Biochemist: The target is a MucBP domain-containing protein from Lactobacillaceae: MEKGSVDVIYVDEHGNVLPGGDLTVVKDNVPVGESYSTTQKDFAGYTFVRMGTGSADVSGKVTPGTQHVIYVYSKNLDPVPEIKRGTVTVVYVDE

The starting binder is a nanobody, numbered sequentially: QVQLQESGGGLVQAGGSLRLSCAASGTIRRNLPRGWYRQAPGKERELVAGIETDGSILYADSVKGRFTISRDNAKNTVYLQMNSLKPEDTAVYYCAVVLDFDIGSGPFYGYWGQGTQVTVSS

In silico complex, binder last:
């Protein structure tokens, strides 16, 4: 009886697991040919950009051994211009 | 969230020995390859020693016979015994638990430690 497994992992562009993206077992030693599916996740401050190199399809059939579904995210560039917390000419509103 | 923490680095004279340790906080629910990478200034990160999911052990040619990788499953810890150290072993050593040690230049998907400096003088 041939068996296989599927897991899913969520990483940044450097390949590091994101907080909240720990490897999750989707199928654990189940018969080959069983269907599986995974779900893209949202990570604050990140944008999904691609599936990882060598990733299994996001959904499909279990094959022998272990398939890894790999979602890759890019950290959002949020370059807020340097905001000076300093004096601004102020128009007084009443006193 | 699983985190890896290296320890055991430092300054040592050529010919000396060091033992690196990598403790994992939390449980990774898969038996994944585990090992040590290193990165010297101006060079790419390279695999030094690893333990595959089937228990097979890999060493870079440059460290064979000098370095020994081992693990203690009860402590969730991986070790790198480094003997007969040479100045060219100077690098930051990273513990990693990765989906695959593979394969070309990366990226190596998985969990990475912060690194521990090993400096071999003279």
């Amino acid at each position: 009886m041939e068996k296989g497994s599927v897991d899913v992992i969520y990483v940044d562009e450097h390949g590091n697991v994101l907080p909240g993206g720990d490897l999750t077992v989707v199928k654990d030693n189940v018969p080959v040919g069983e269907s599986y599916s995974t779900t893209q996740k949202d990570f604050a401050g990140y944008t999904f950009v691609r599936m990882g190199t060598g990733s299994a399809d996001v959904s499909g059939k279990v094959t022998p051994g272990t398939q890894h579904v790999i979602y890759v995210y890019s950290k959002n560039l949020d370059p807020v211009p340097e905001i000076k917390r300093g004096t601004v000419t102020v128009v007084y509103v009443d006193e | 969230q699983v985190q890896l923490q290296e320890s055991g680095g430092g300054l040592v004279q050529a010919g000396g020995s060091l033992r690196l340790s990598c403790a994992a906080s939390g449980t990774i629910r898969r038996n994944l390859p585990r090992g040590w990478y290193r990165q010297a200034p101006g060079k790419e990160r390279e695999l030094v020693a690893g333990i595959e999911t089937d228990g097979s052990i890999l060493y870079a040619d440059s460290v064979k016979g000098r370095f020994t990788i081992s693990r203690d499953n009860a402590k969730n810890t991986v070790y790198l015994q480094m003997n007969s150290l040479k100045p060219e072993d100077t690098a930051v050593y990273y513990c990693a638990v990765v989906l695959d040690f593979d394969i070309g230049s990366g990226p190596f998907y998985g969990y990475w430690g912060q690194g521990t400096q090993v400096t071999v003088s003279s």

How does it sit?

Structural biologist: Nothing here has been made or assayed; structures and outcomes alike are computed. In CDR3, Leu99 and Tyr109 rest against the target's strands, Gly110 hydrogen-bonds backbone to backbone with target Gly15 and Val17, and Tyr111 engages target Asp22. In CDR1, Arg30 forms salt bridges with target Asp7 and Asp28.

Biochemist: Tyr111 touches target Val17 and hydrogen-bonds to target Asp22 and Leu23's backbone. What consequence does Tyr111Trp have?

Structural biologist: Essentially none for predicted binding, so the starting design remains the parent. Tryptophan keeps the bond to target Asp22 and trades the backbone bond for packing against target Leu23, perhaps an even exchange.

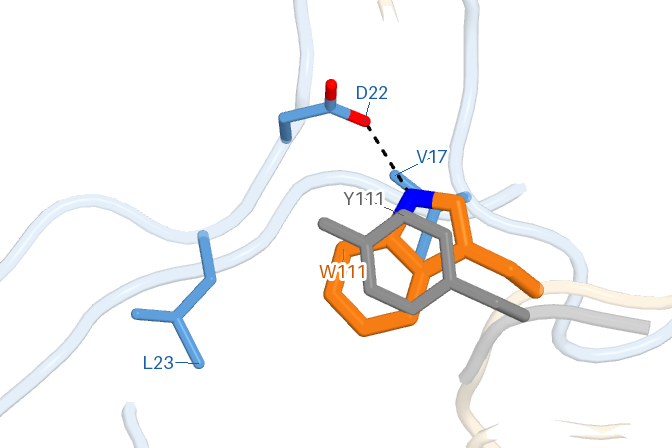
Tyr111Trp, old side chain gray and new orange, with target Val17, Asp22 and Leu23 in blue. In every panel, a dashed line is a polar contact in that particular model; the text counts only contacts that most of the models share.

Biochemist: Phe101 in CDR3 has no lasting target contact. Does Phe101Leu reduce binding?

Structural biologist: No, predicted binding increases, and this mutant becomes the parent. Leucine makes no lasting contact either, so contacts don't explain the gain.

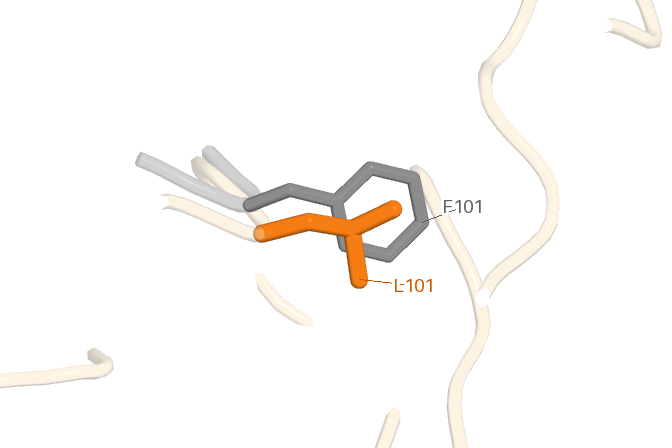
The Phe101Leu replacement.

Biochemist: In CDR1, Arg29 grazes target Leu23 and Val25, and Leu32 meets target Leu23. Phe108 skims target His14 and Gly15, while Tyr109 hydrogen-bonds to target Thr53's backbone. Is Arg29Tyr + Leu32Val + Phe108Tyr + Tyr109Phe an improvement?

Structural biologist: No, a predicted step backward. Tyr29 gains a hydrogen bond to target Asp7, but Phe109 lacks the hydroxyl for the backbone bond, and Val32 and Arg30 lose packing against target Leu23. Those losses may outweigh the gain.

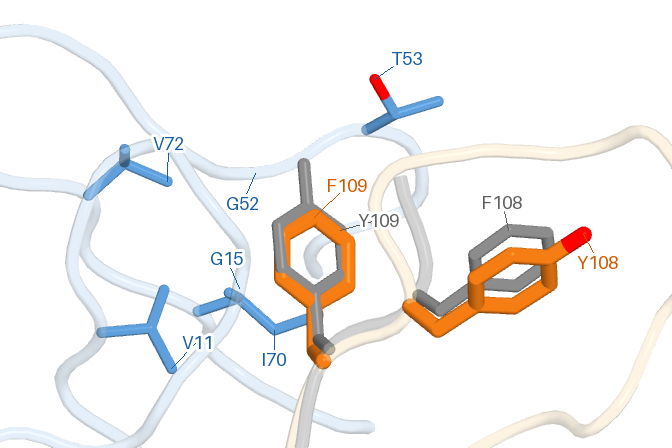
Tyr109Phe and Phe108Tyr, with target Val11, Gly15, Thr53 and Ile70.

Biochemist: Leu99 contacts target Ile9, His68 and Ile70, Ser105 has no stable partner, and Tyr109 and Gly110 bond to the target's backbone. What does Leu99Phe + Ser105Glu + Tyr109Phe + Gly110Ala do?

Structural biologist: Predicted binding becomes much weaker, and the binder cannot be placed reliably. The backbone pairing may need glycine's flexibility, though no replacement is isolated here.

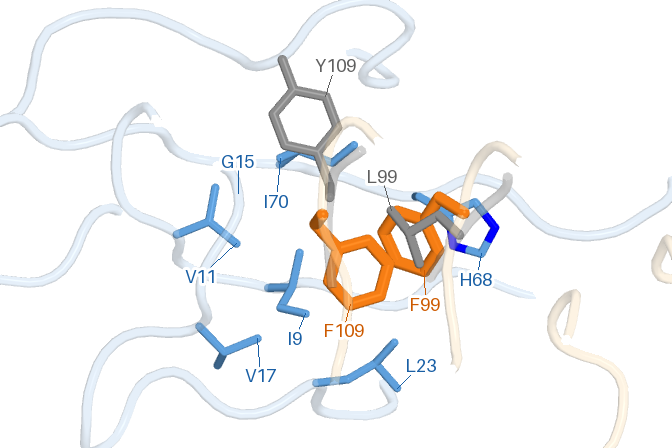
Tyr109Phe and Leu99Phe, with target Ile9, Val11, His68 and Ile70.

Biochemist: Pro107 touches target Thr53, while Arg29, Gly110 and Tyr111 sit as before. Does Arg29Phe + Pro107Leu + Gly110Glu + Tyr111Leu reduce binding?

Structural biologist: Yes, sharply in the prediction, leaving no trustworthy arrangement. Disturbing two neighbors that hydrogen-bond to the target's loop is a plausible cause.

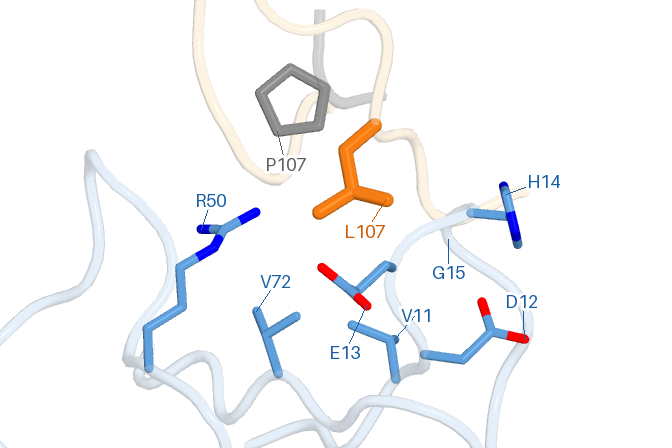
Pro107Leu, with target Glu13, His14 and Arg50.

Biochemist: Phe108 in CDR3 only brushes target His14 and Gly15. Does Phe108Pro improve on the parent?

Structural biologist: Yes, a predicted improvement, and it is carried forward. Proline hardly reaches target Gly15, but Pro107 now meets target His14, while Arg30 and Tyr109 shed some packing. Proline may stiffen the loop in a useful shape.

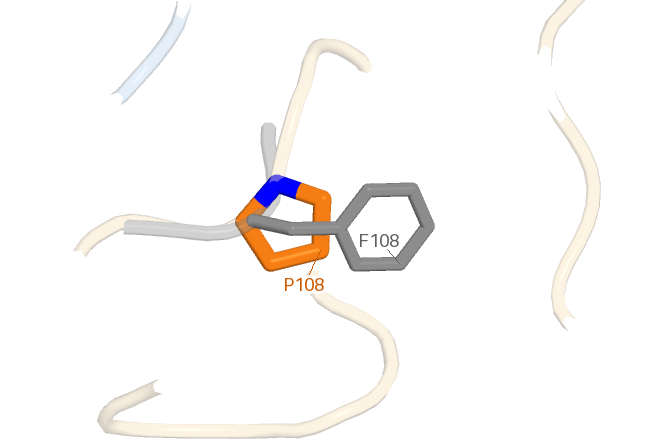
The Phe108Pro replacement.

Biochemist: Arg29 and Leu32 now graze target Leu23, Leu99 touches target His68 and Ile70, and Ser105 remains free. What follows from Arg29Asn + Leu32Ile + Leu99Thr + Ser105Asp?

Structural biologist: Modelled binding becomes stronger, making this the parent. Ile32 packs against target Leu23, Thr99 keeps target His68, and Asn29 and Asp105 have no stable partners. Arg30 regains target Val25, and Ile103 reaches target Thr53. Better hydrophobic packing may be responsible, but no single replacement can take the credit.

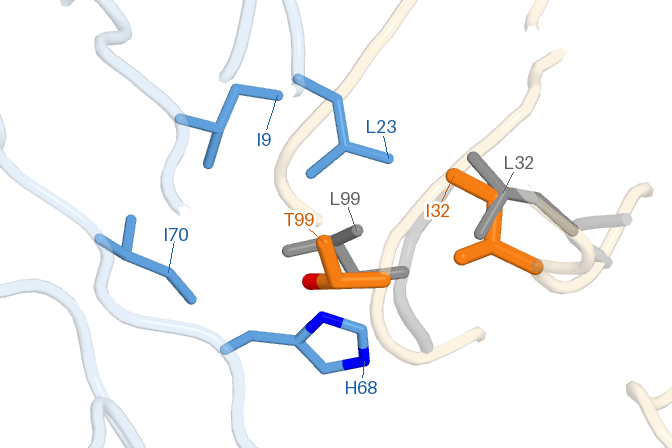
Leu99Thr and Leu32Ile, with target Ile9, Leu23, His68 and Ile70.

Biochemist: Tyr111 still bonds to target Asp22 and Leu23's backbone. Does Tyr111Leu alone reduce binding?

Structural biologist: Yes, the predicted loss is large. Leucine retains only the contact with target Val17. Since tryptophan is tolerated, this position seems to need an aromatic side chain that donates a hydrogen bond.

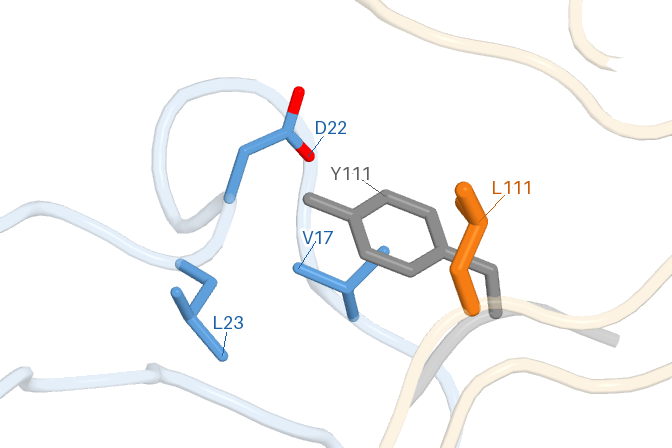
Tyr111Leu, with target Val17, Asp22 and Leu23.

Biochemist: Pro108 just skims target Gly15. Is Pro108Arg an improvement?

Structural biologist: No, a long step backward in the prediction. Arginine brushes target His14 and Gly15, so contacts explain little. Losing proline's rigidity or adding positive charge could be the cost.

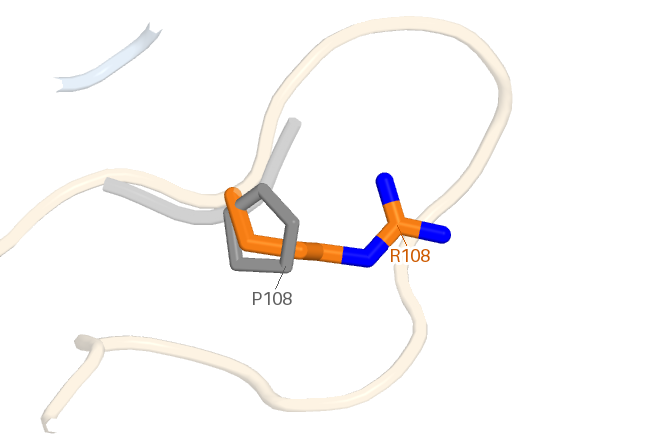
The Pro108Arg replacement.

Biochemist: Thr99 touches target His68, Pro108 lies at the rim, and Tyr109 and Tyr111 both pack and hydrogen-bond. What effect does Thr99Ile + Pro108Met + Tyr109Trp + Tyr111Met have?

Structural biologist: Computed binding becomes far weaker, with no dependable placement. Methionine cannot reproduce Tyr111's hydrogen bonds, which probably contributes, although the other replacements may hurt too.

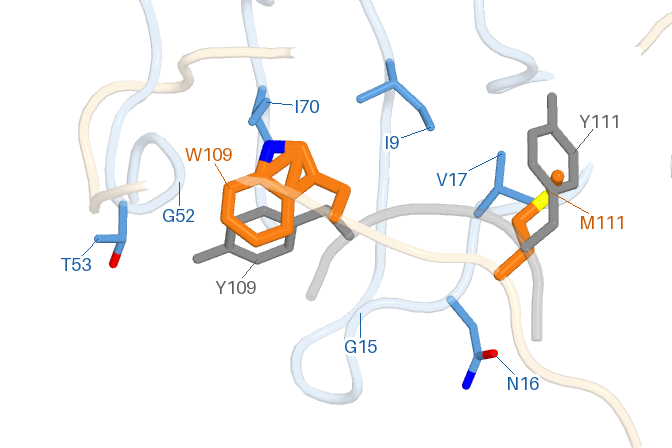
Tyr109Trp and Tyr111Met overlaid on the parent's pose, with target Val17, Thr53 and Ile70.

Biochemist: Ile32, Thr99 and Ile103 contact target Leu23, His68 and Thr53 respectively, and Asp100 has no regular partner. Does Ile32Val + Thr99Phe + Asp100Arg + Ile103Tyr reduce binding?

Structural biologist: Yes, it is expected to fall steeply. Phe99 spreads across target Ile9, Leu23, His68 and Ile70, but Val32, Arg100 and Tyr103 hold nothing consistently. Extra contact at one spot apparently cannot offset lost packing elsewhere, or perhaps the charge reversal.

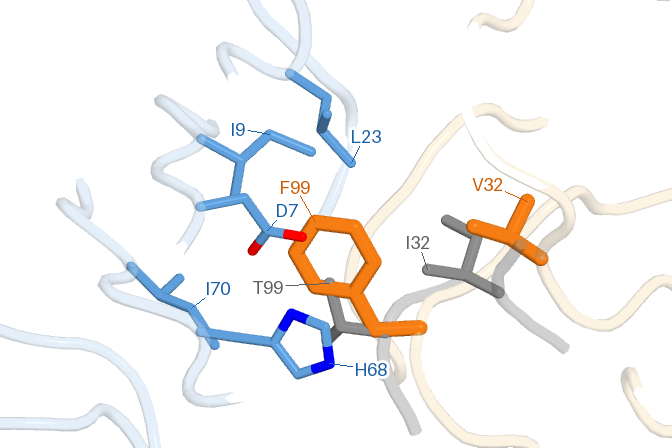
Thr99Phe and Ile32Val, with target Ile9, Leu23, His68 and Ile70.

Biochemist: Asp105 in CDR3 makes no persistent contact. Is Asp105Val better than the parent?

Structural biologist: No, they are predicted to be roughly equal, so aspartate stays. Valine merely grazes target Thr53, suggesting a peripheral position that accepts quite different chemistry.

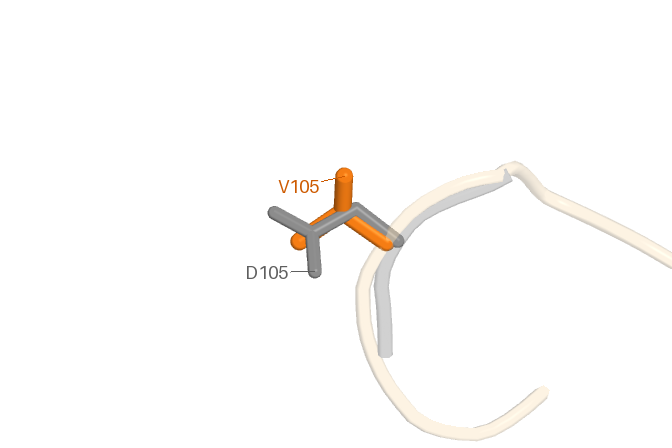
The Asp105Val replacement.

Biochemist: The binder's own Thr53, in CDR2, has no stable target contact. Thr99 meets target His68, Ile103 meets target Thr53, and Pro108 skims target Gly15. What does Thr53Ser + Thr99Phe + Ile103Gly + Pro108Arg do?

Structural biologist: Predicted binding weakens greatly, and no convincing complex emerges. Pro108Arg is damaging by itself and may suffice, while Gly103 could loosen the loop further.

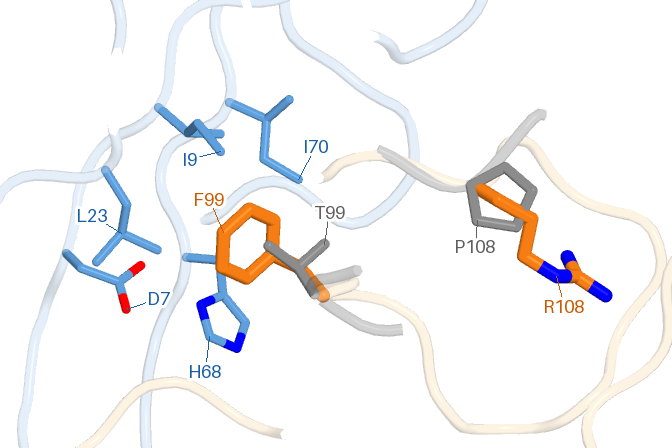
Thr99Phe and Pro108Arg, with target Ile9, Leu23, His68 and Ile70.

Biochemist: Tyr109 lies against target Val11, Gly52, Thr53 and Ile70. Does Tyr109Glu reduce binding?

Structural biologist: Yes, predicted binding drops heavily, and the binder's position becomes uncertain. Glutamate would replace a broad ring with a charge on a largely nonpolar patch, where shedding water is probably costly.

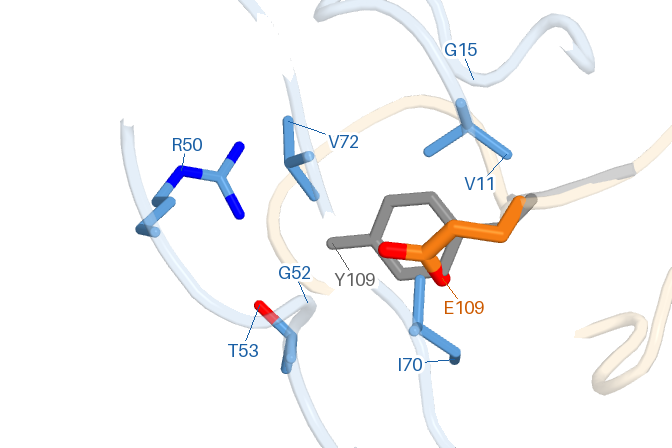
Tyr109Glu overlaid on the parent's pose, with target Val11, Gly52, Thr53 and Ile70.

Biochemist: Arg30 rests on target Leu23 and Val25, Pro107 on target His14, and both Ile103 and Tyr109 on target Thr53. Is Arg30Tyr + Ile103Glu + Pro107Ser + Tyr109Val an improvement?

Structural biologist: No, a major predicted setback, without a reliable pose. Valine lacks Tyr109's reach and hydroxyl, but every replacement alters a contact, so the blame may be shared.

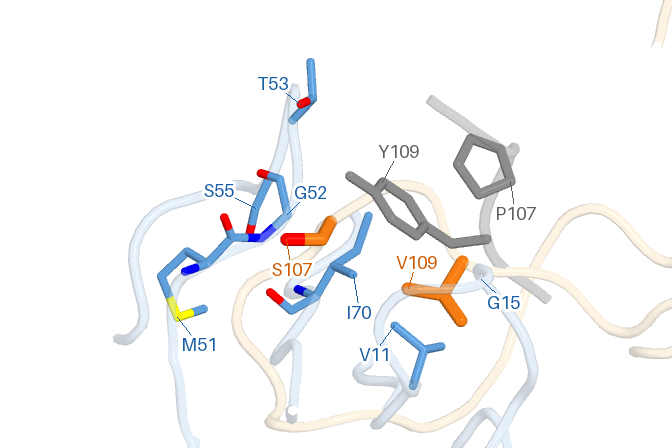
Tyr109Val and Pro107Ser overlaid on the parent's pose, with target Val11, Thr53 and Ile70.

Biochemist: Ile32 leans on target Leu23. What consequence does Ile32Ser have?

Structural biologist: Modelled binding becomes much weaker. Small, polar serine loses that contact, and Arg30 also lets go of target Leu23 and Val25. Isoleucine likely both covers this hydrophobic patch and positions CDR1.

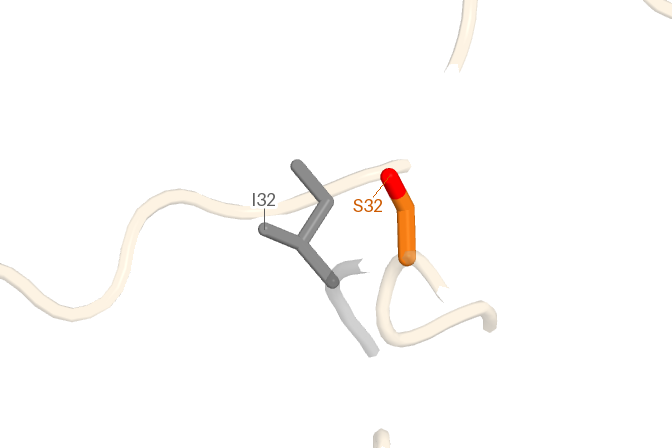
Ile32Ser, with the parent overlaid on the mutant's pose.

Biochemist: Which design is best overall?

Structural biologist: The one carrying Arg29Asn + Leu32Ile + Leu99Thr + Phe101Leu + Ser105Asp + Phe108Pro. It is predicted to bind far better than the start, with a confidently modelled interface: QVQLQESGGGLVQAGGSLRLSCAASGTINRNIPRGWYRQAPGKERELVAGIETDGSILYADSVKGRFTISRDNAKNTVYLQMNSLKPEDTAVYYCAVVTDLDIGDGPPYGYWGQGTQVTVSS

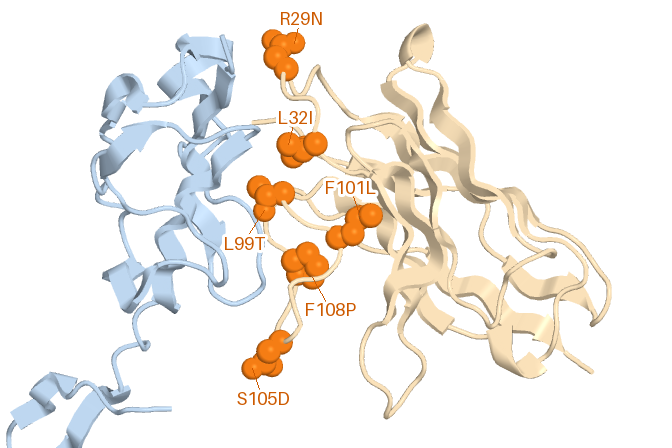
The final complex, target pale blue and binder pale orange, with side chains that differ from the start as orange spheres.

Biochemist: What does this target want from a binder?

Structural biologist: The predictions favor a CDR3 anchored by Tyr109, Gly110 and Tyr111. That means a hydroxyl-bearing ring over target Val11 and Ile70, a glycine pairing with the target's loop backbone, and an aromatic hydrogen-bond donor facing target Asp22. They also favor hydrophobic Ile32 alongside Arg30 on target Leu23, and Pro108 and Leu101 despite their scant contact. Threonine suffices at binder position 99, and position 105 is tolerant.

They disfavor glutamate at binder position 109, leucine at 111, arginine at 108 and serine at 32, as well as combinations that gain new contacts while giving up the established packing and hydrogen bonds.